# Nanobody mutants against a DNA alkylation repair protein

The target was a DNA alkylation repair protein from Pseudomonadota.

Target sequence: MKEANILTRKLINLFPEVEVRNTAKSILDSYGVESYEQEPVRVRLAIIKLSGSDIEELRKTTKAAKKDFRDILSWAEYPRQSIKWSFTNGLKNKKLAKKDRAEYKKWLNTY

Starting nanobody, numbered sequentially: ELQLVESGGGLVQAGGSLTVSCAASGDTSLIFSMGWSRQAPGKERELVAEILSTGLKRYADTVKGRFTISRDNAKNTLYLQMNSLKPEDTAMYYCAARDSSNTSGIYEHWGQGTQVTVSG

Co-folded model of the target and the binder:
């Protein structure tokens, strides 16, 4: 799948040392083990976008995703809209959402 | 029902430090996410910091590196440590909470606010 290939390339770029990358993969693969943990590749991409190359942030973000993956998706894919949504009675802003989508797609295509 | 009460606001000199607190009472076992927002006169309310029950945090770019959010689950208390304060940080600071049954992502519970004034 295209997203799975993107995930692999992001991990190589973020964690160039093999031992560190294997640790990161082990942490990420802990999401998606339970039957109720949905969309594992999409969520794992969101996790690494939020945590970057920081292993401790990766652990915290993966733990948060296992508790509620929807927050992780919204923070990663819609950073501007999720802030506005959370503090304005859920008032949607289509311009912010469109900007967030465009930037997330750009991030997916950046190696 | 869940209630949030902020405290610790006040007047502080630019470059100084201040900690504000938010005591949660009532049905606190359901709290999933808590956060601080602020509103200056004539401006929109803005996120300052959020913390999830797992300890995952995010900050507004304007406060990153200067402010620290923390949560004491045993005391049901949320903290915001503010360092290197600037006059631009002057605002009413509001505590907010979202419970685990909330699938919308909207903060439903809000405190009355505590005023922070940075002179300078």
């Amino acid at each position: 799948m295209k997203e799975a290939n993107i995930l692999t390339r992001k991990l190589i770029n973020l964690f160039p040392e093999v031992e560190v990358r294997n640790t990161a993969k082990s942490i990420l693969d802990s999401y998606g083990v339970e039957s109720y943990e949905q969309e594992p590749v999409r969520v794992r991409l969101a996790i690494i976008k939020l945590s970057g190359s920081d292993i401790e942030e990766l652990r915290k973000t993966t733990k948060a995703a296992k508790k509620d993956f929807r927050d992780i998706l919204s923070w990663a894919e819609y950073p501007r809209q999720s802030i506005k949504w959370s503090f304005t009675n859920g008032l949607k802003n289509k311009k912010l959402a469109k900007k967030d989508r465009a930037e997330y797609k750009k991030w997916l295509n950046t190696y | 029902e869940l209630q949030l009460v902020e405290s610790g606001g006040g007047l502080v000199q630019a470059g100084g430090s201040l900690t504000v607190s938010c005591a949660a009472s009532g049905d606190t076992s359901l709290i999933f996410s808590m956060g601080w927002s602020r509103q200056a006169p004539g401006k929109e309310r803005e996120l300052v910091a959020e913390i999830l029950s797992t300890g995952l945090k995010r900050y507004a770019d304007t406060v990153k590196g200067r402010f620290t959010i923390s949560r004491d689950n045993a005391k049901n208390t949320l903290y915001l440590q503010m360092n290197s304060l600037k006059p631009e940080d002057t605002a009413m600071y509001y505590c907010a909470a979202r419970d685990s049954s909330n699938t919308s992502g909207i903060y439903e519970h809000w405190g009355q606010g505590t005023q922070v004034t940075v002179s300078g």

All structures and binding outcomes described here were computed, and none was measured.

## CDR2 around target Trp75

The first mutant put isoleucine in place of Arg58, a binder CDR2 residue that lay against target Trp75 and hydrogen-bonded to target Ser82. The change seemed to hurt predicted binding badly relative to the reference, the best design so far and at this point the starting nanobody. No reliable pose emerged, but isoleucine presumably lacked both the reach and the hydrogen-bonding group of arginine.

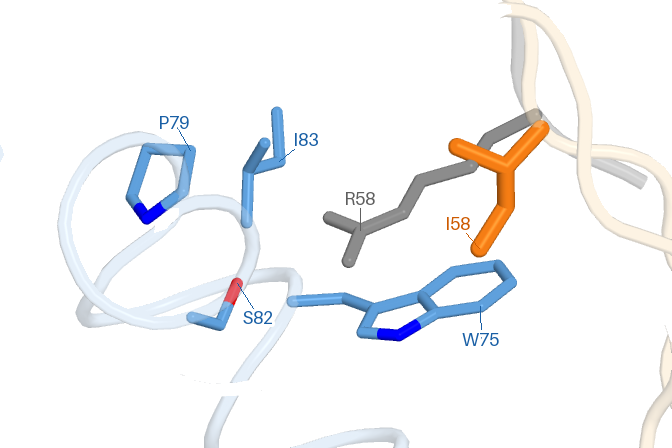
Isoleucine (orange) in place of binder Arg58 (gray), overlaid on the reference pose, with target Trp75, Ser82 and Ile83 in blue. Each close-up shows one of several predicted models, with close polar atoms joined by dashes; the text goes by what most predictions agree on, which may be fewer bonds.

Isoleucine was next tried in place of Leu56, which touched the target's Thr61 and Trp75. The model expected binding to fall sharply and could not place the nanobody with confidence. The two side chains are isomers, so the position of the branch probably mattered more than size or hydrophobicity.

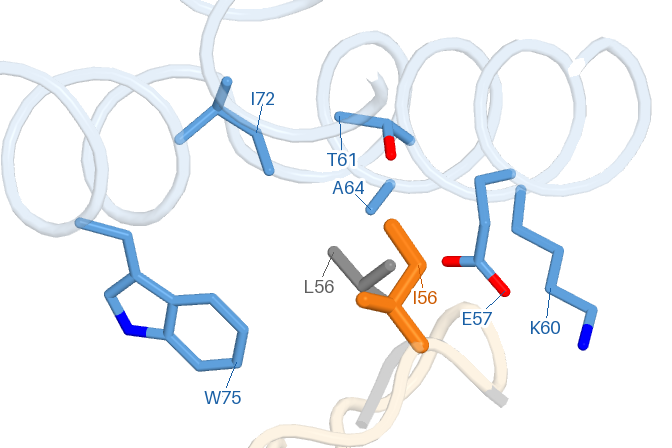
Isoleucine in place of Leu56, overlaid on the reference pose near target Thr61 and Trp75.

Another mutant carried arginine in place of Leu56, beside the same target residues. It ranked far below the reference as a predicted binder. Its pose was uncertain, though a long, charged side chain was plausibly a poor match for a compact nonpolar contact.

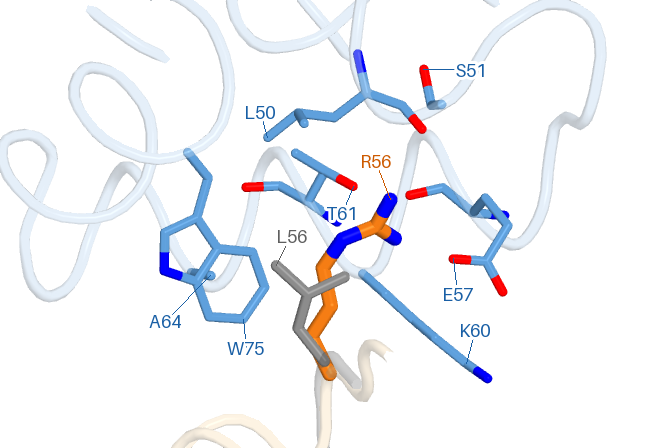
Arginine in place of Leu56, overlaid on the reference pose near target Glu57, Thr61 and Trp75.

Arginine also went in place of Glu50, which rested against target Trp75. By the model's reckoning, this mutant was a much weaker binder than the reference. Without a dependable structure, the effect of reversing the charge could not be separated from that of adding length.

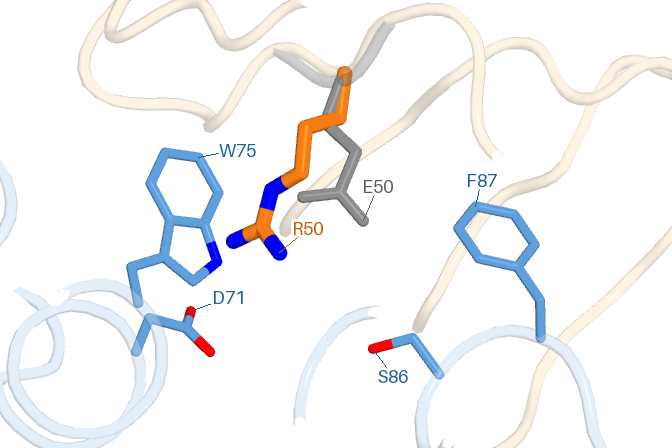
Arginine in place of Glu50, overlaid on the reference pose near target Asp71 and Trp75.

Tyrosine in place of Glu50 offered target Trp75 an uncharged ring as a neighbor. On a quick computed pass, it seemed very harmful to binding. Again no convincing pose was found. Both replacements were larger than glutamate, which suggested that space here was limited.

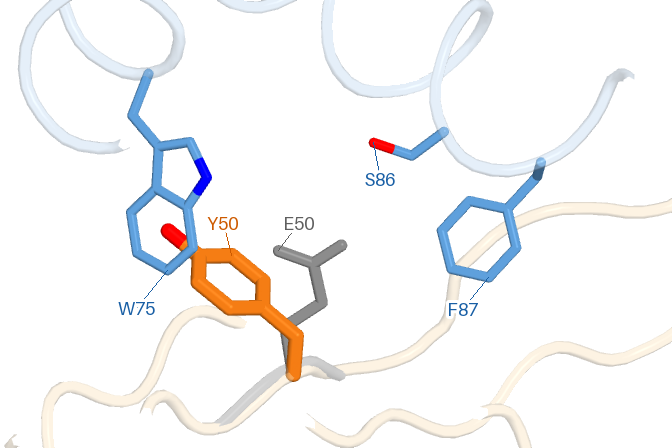
Tyrosine in place of Glu50, overlaid on the reference pose near target Trp75 and Phe87.

## CDR2 and CDR3 along the target's helices and loops

Glutamate in place of Thr54 altered a CDR2 residue that touched the target's Lys63 and Ala64. The model said this strengthened the interface, and the mutant became the reference. Glu54 kept both contacts and reached target Lys67, forming a salt bridge. Pairing an acid with this lysine-rich helix probably supplied the gain in this background.

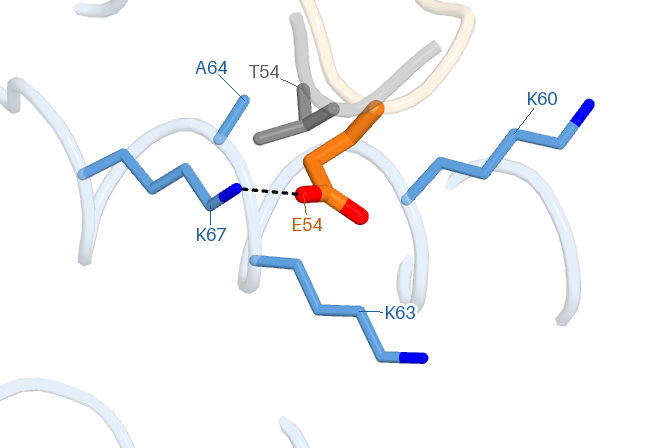
Glutamate in place of Thr54, with target Lys63, Ala64 and Lys67.

In CDR3, serine went in place of Ile106, which leaned on the target loop at Asn89 and Gly90. The change seemed to do little to predicted binding and was not kept. Ser106 only grazed target Trp85, Ser86 and Asn89, so the packing of the larger side chain apparently contributed little.

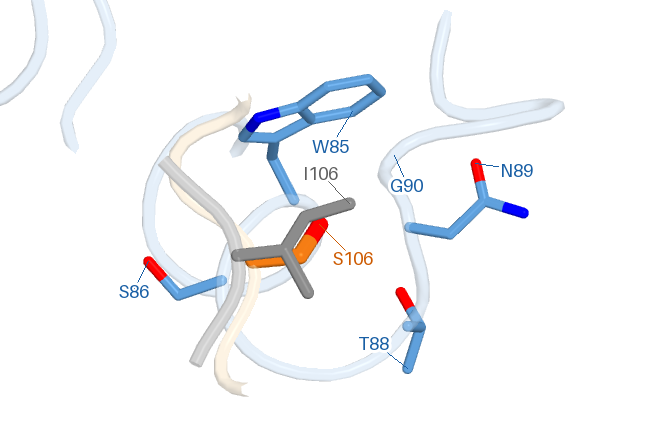
Serine in place of Ile106, with target Trp85, Asn89 and Gly90.

Back in CDR2, phenylalanine was tried in place of Leu52, another neighbor of target Trp75. Here the model expected binding to fall steeply. It gave no trustworthy pose, and the ring may simply have been too large for the space.

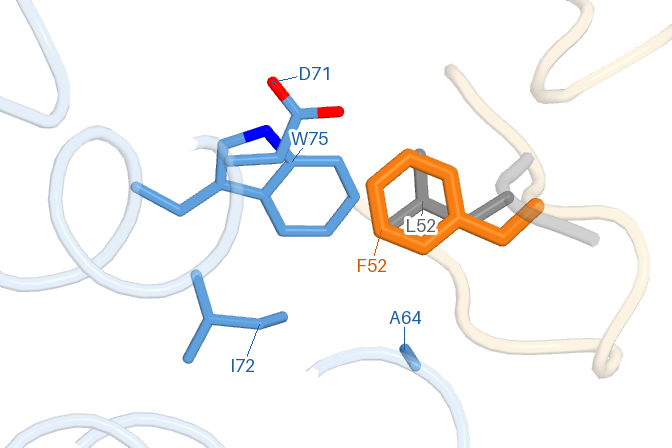
Phenylalanine in place of Leu52, with target Ile72 and Trp75.

Isoleucine in place of Leu52 changed the branching at that same contact. With this mutation, the nanobody ranked alongside the reference in predicted binding, and leucine stayed. Ile52 still met target Trp75, suggesting that an aliphatic side chain of this size was enough.

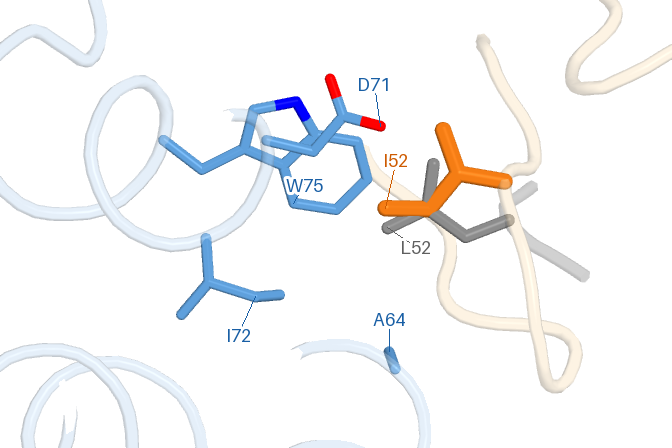
Isoleucine in place of Leu52, with target Ile72 and Trp75.

## CDR3 near target Ser86

Arginine went in place of Gly105, which had only brushed the target's Trp85 and Ser86. By the model's reckoning, the mutant was a stronger binder, and it became the reference, with Glu54 retained. Arg105 formed salt bridges with target Asp68 and Asp71, lay against target Arg70 and Asp71, and made a backbone hydrogen bond to target Ser86. The attraction to the acids probably outweighed both the like charge of target Arg70 and a lost contact between binder Phe32 and target Asp68.

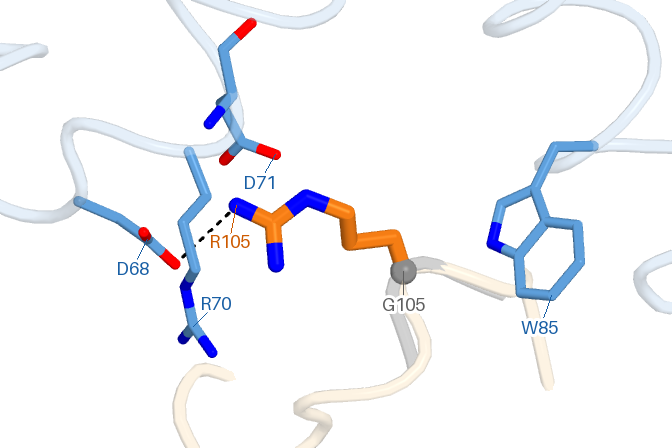
Arginine in place of Gly105, with target Asp68, Arg70 and Asp71.

Phenylalanine in place of Tyr107 removed the hydroxyl from a residue that touched target Ser86 and Phe87 and shared a main-chain hydrogen bond with that serine. At a glance, the prediction looked neutral for binding, and the reference stood. Phe107 preserved all these contacts, so the hydroxyl appeared dispensable.

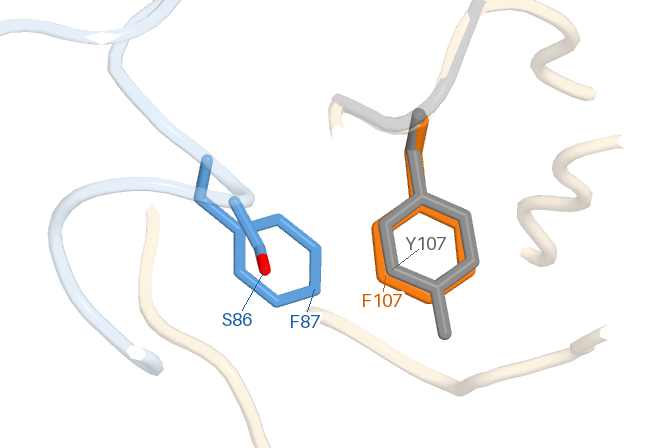
Phenylalanine in place of Tyr107, with target Ser86 and Phe87.

Histidine in place of Tyr107 presented a smaller, more polar ring to the same target pair. The model said binding was left about intact, and the mutation was not carried forward. His107 made only faint contact with target Ser86 and Phe87, while binder Phe32 picked up target Asp71. The contacts did not clearly explain why losing the packing and hydrogen bond cost so little.

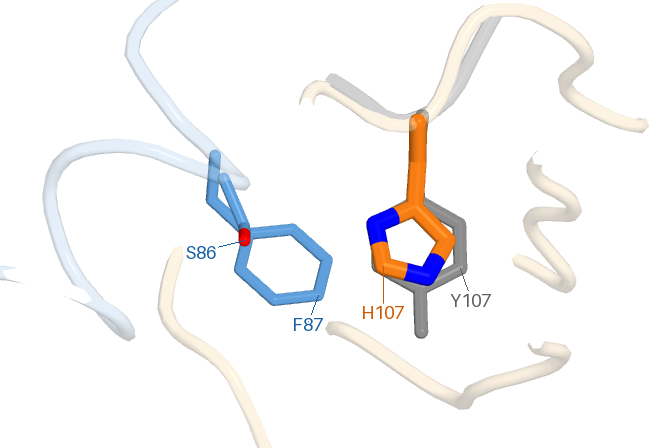
Histidine in place of Tyr107, with target Ser86 and Phe87.

## CDR2 from target Lys60 to Ile83

Tyrosine in place of Leu56 enlarged the side chain that met target Thr61 and Trp75. The change seemed to hurt predicted binding severely. The model settled on no clear pose, but the result fitted a site selective for leucine's shape.

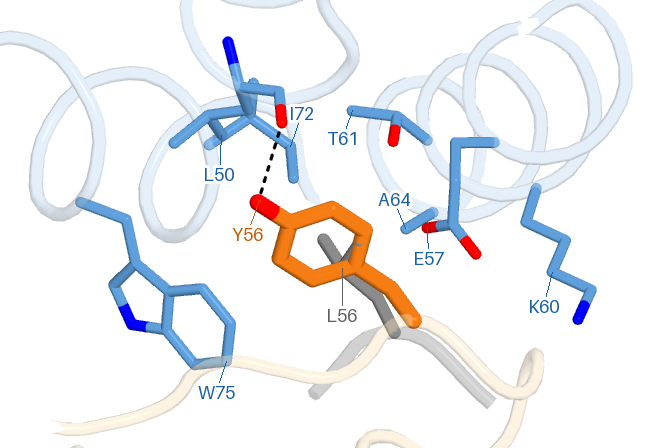
Tyrosine in place of Leu56, with target Leu50, Thr61 and Trp75.

Threonine in place of Glu54 restored the starting residue. In the reference, the glutamate touched target Lys63, Ala64 and Lys67 and formed salt bridges with both lysines. The model expected binding to hold, and Glu54 remained in the reference. Thr54 kept the packing without the salt bridges, and binder Leu56 gained a contact with target Ala64. The acid's earlier advantage may have mattered less once Arg105 was present.

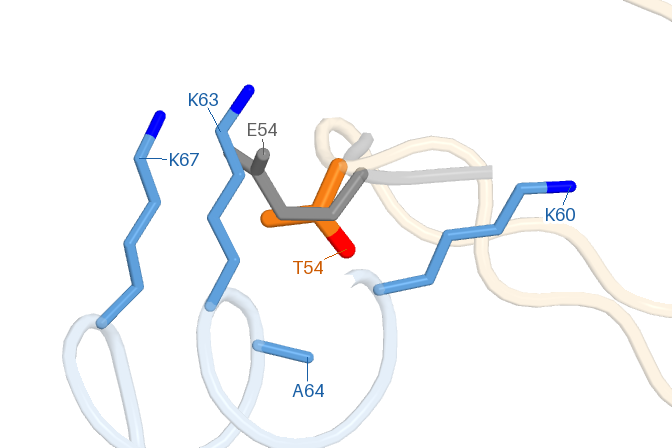
Threonine in place of Glu54, with target Lys63, Ala64 and Lys67.

Lysine went in place of Arg58, which now lay against target Trp75 and Ile83 and hydrogen-bonded to target Ser82. The nanobody ranked far below the reference in predicted binding. Lys58 nevertheless kept those contacts. Elsewhere, binder Ser53 gained a hydrogen bond to target Lys67, and binder Arg105 lost its backbone bond to target Ser86. These shifts hardly explained so large a drop. Positive charge alone appeared insufficient, perhaps because arginine's flat guanidinium group fitted this surface better.

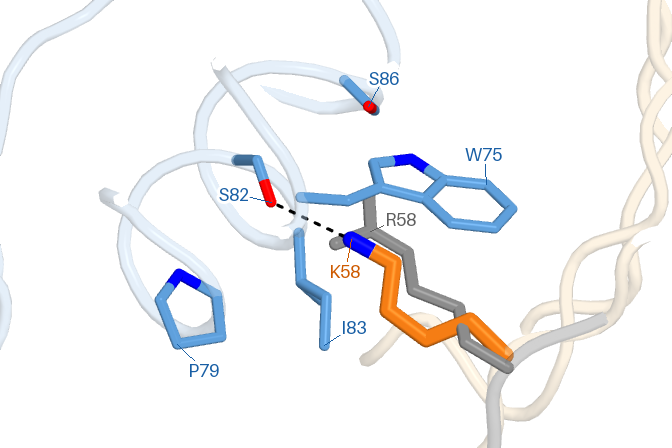
Lysine in place of Arg58, with target Trp75, Ser82 and Ile83.

Leucine in place of Gly55 added a side chain where the binder had scarcely reached target Lys60. The model reckoned this mutant a weaker binder than the reference. Leu55 settled against target Lys60, Lys63 and Ala64, binder Leu52 gained target Asp71, and binder Leu56 gained target Lys60 and Ala64. However, binder Glu54 lost its packing against target Lys63, Ala64 and Lys67. The added bulk may have shifted a loop whose shape depended on glycine.

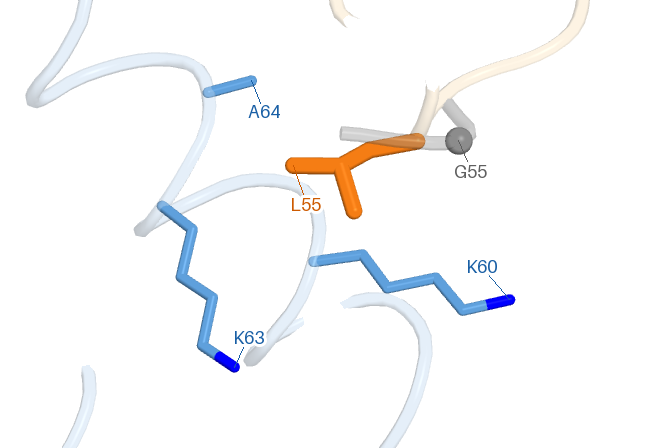
Leucine in place of Gly55, with target Lys60, Lys63 and Ala64.

## The CDR loops around target Asp71 and Trp75

In CDR1, arginine went in place of Phe32, which rested on target Lys67. The model said the interface grew stronger, and this mutant, still carrying Glu54 and Arg105, became the reference. Arg32 kept the lysine contact, hydrogen-bonded to the backbone of target Ala64 and formed a salt bridge with target Asp71. These polar bonds, unavailable to a phenyl ring, probably more than repaid the loss of binder Glu54's salt bridge to target Lys67.

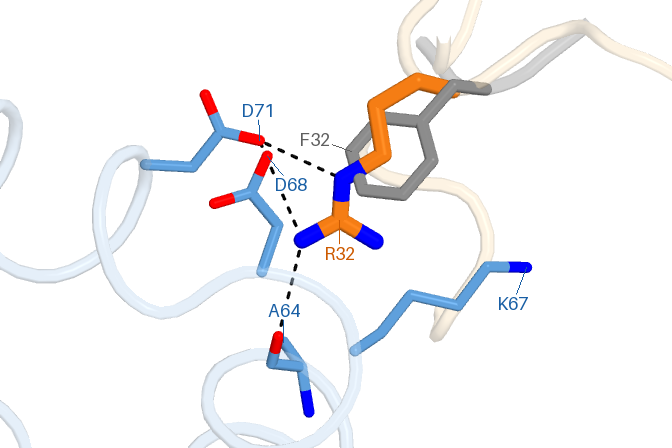
Arginine in place of Phe32, with target Ala64, Lys67 and Asp71.

Tyrosine in place of Leu56 was tried again in this background, where the leucine touched target Lys60, Thr61 and Trp75. In brief, the mutation seemed very damaging to predicted binding. Tyr56 lay against target Leu50 and Trp75 and hydrogen-bonded to that leucine's backbone, but gave up target Lys60 and Thr61. Binder Arg58 also lost a hydrogen bond to the backbone of target Pro79. The ring likely could not fit without disturbing its neighbors.

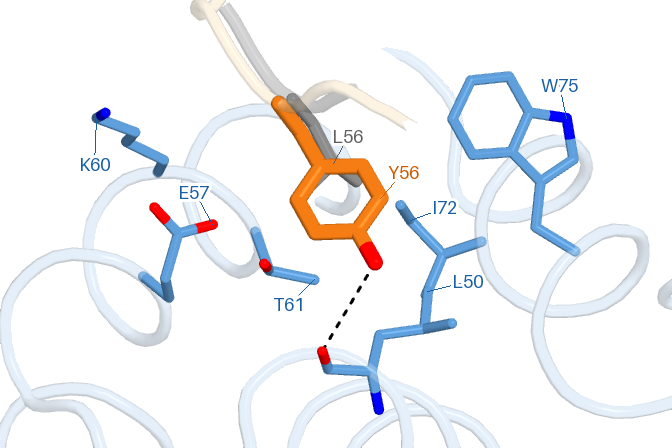
Tyrosine in place of Leu56, with target Leu50, Lys60, Thr61 and Trp75.

In CDR3, tyrosine went in place of Arg98, which formed a salt bridge with target Asp71. The model expected binding to fall, so the arginine stayed. Tyr98 hydrogen-bonded to the same aspartate, binder Arg32 gained a hydrogen bond to the backbone of target Asp68, and binder Arg105 lost its packing against target Arg70. A neutral hydroxyl was probably a poorer partner for the acid than a positive charge.

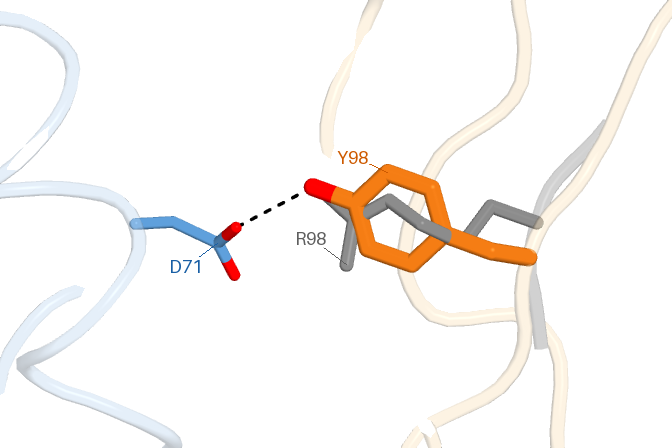
Tyrosine in place of Arg98, with target Asp71.

## The whole interface

The best design overall carried arginine in place of Phe32, glutamate in place of Thr54 and arginine in place of Gly105. It ranked far above the starting nanobody in predicted binding, and its interface was modelled with confidence.

Final sequence: ELQLVESGGGLVQAGGSLTVSCAASGDTSLIRSMGWSRQAPGKERELVAEILSEGLKRYADTVKGRFTISRDNAKNTLYLQMNSLKPEDTAMYYCAARDSSNTSRIYEHWGQGTQVTVSG

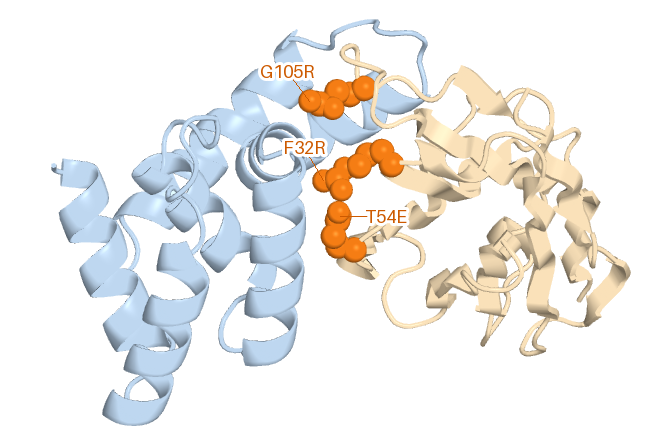
The whole final complex, with the target pale blue, the binder pale orange and the side chains that differ from the start as orange spheres.

The predictions favored a closely fitted CDR2 around target Trp75, made of binder Glu50, leucine or isoleucine at 52, Leu56 and Arg58. They also favored arginines at binder positions 32, 98 and 105, all paired with target Asp71, with Arg105 reaching target Asp68 as well. In the binder's framework, Ser37, Leu47 and Trp110 met target Phe87, and Glu44 paired with target Lys84, although no mutant tested these contacts.

There was more latitude at binder position 106, which accepted serine, and at 107, which accepted phenylalanine or histidine. Position 54 did about as well with threonine as with glutamate once Arg105 was present. The predictions argued against larger residues at binder positions 50, 52 and 55, against trading the charge of Arg98 for a hydroxyl, and against replacing Leu56 or Arg58, even with their close relatives isoleucine and lysine.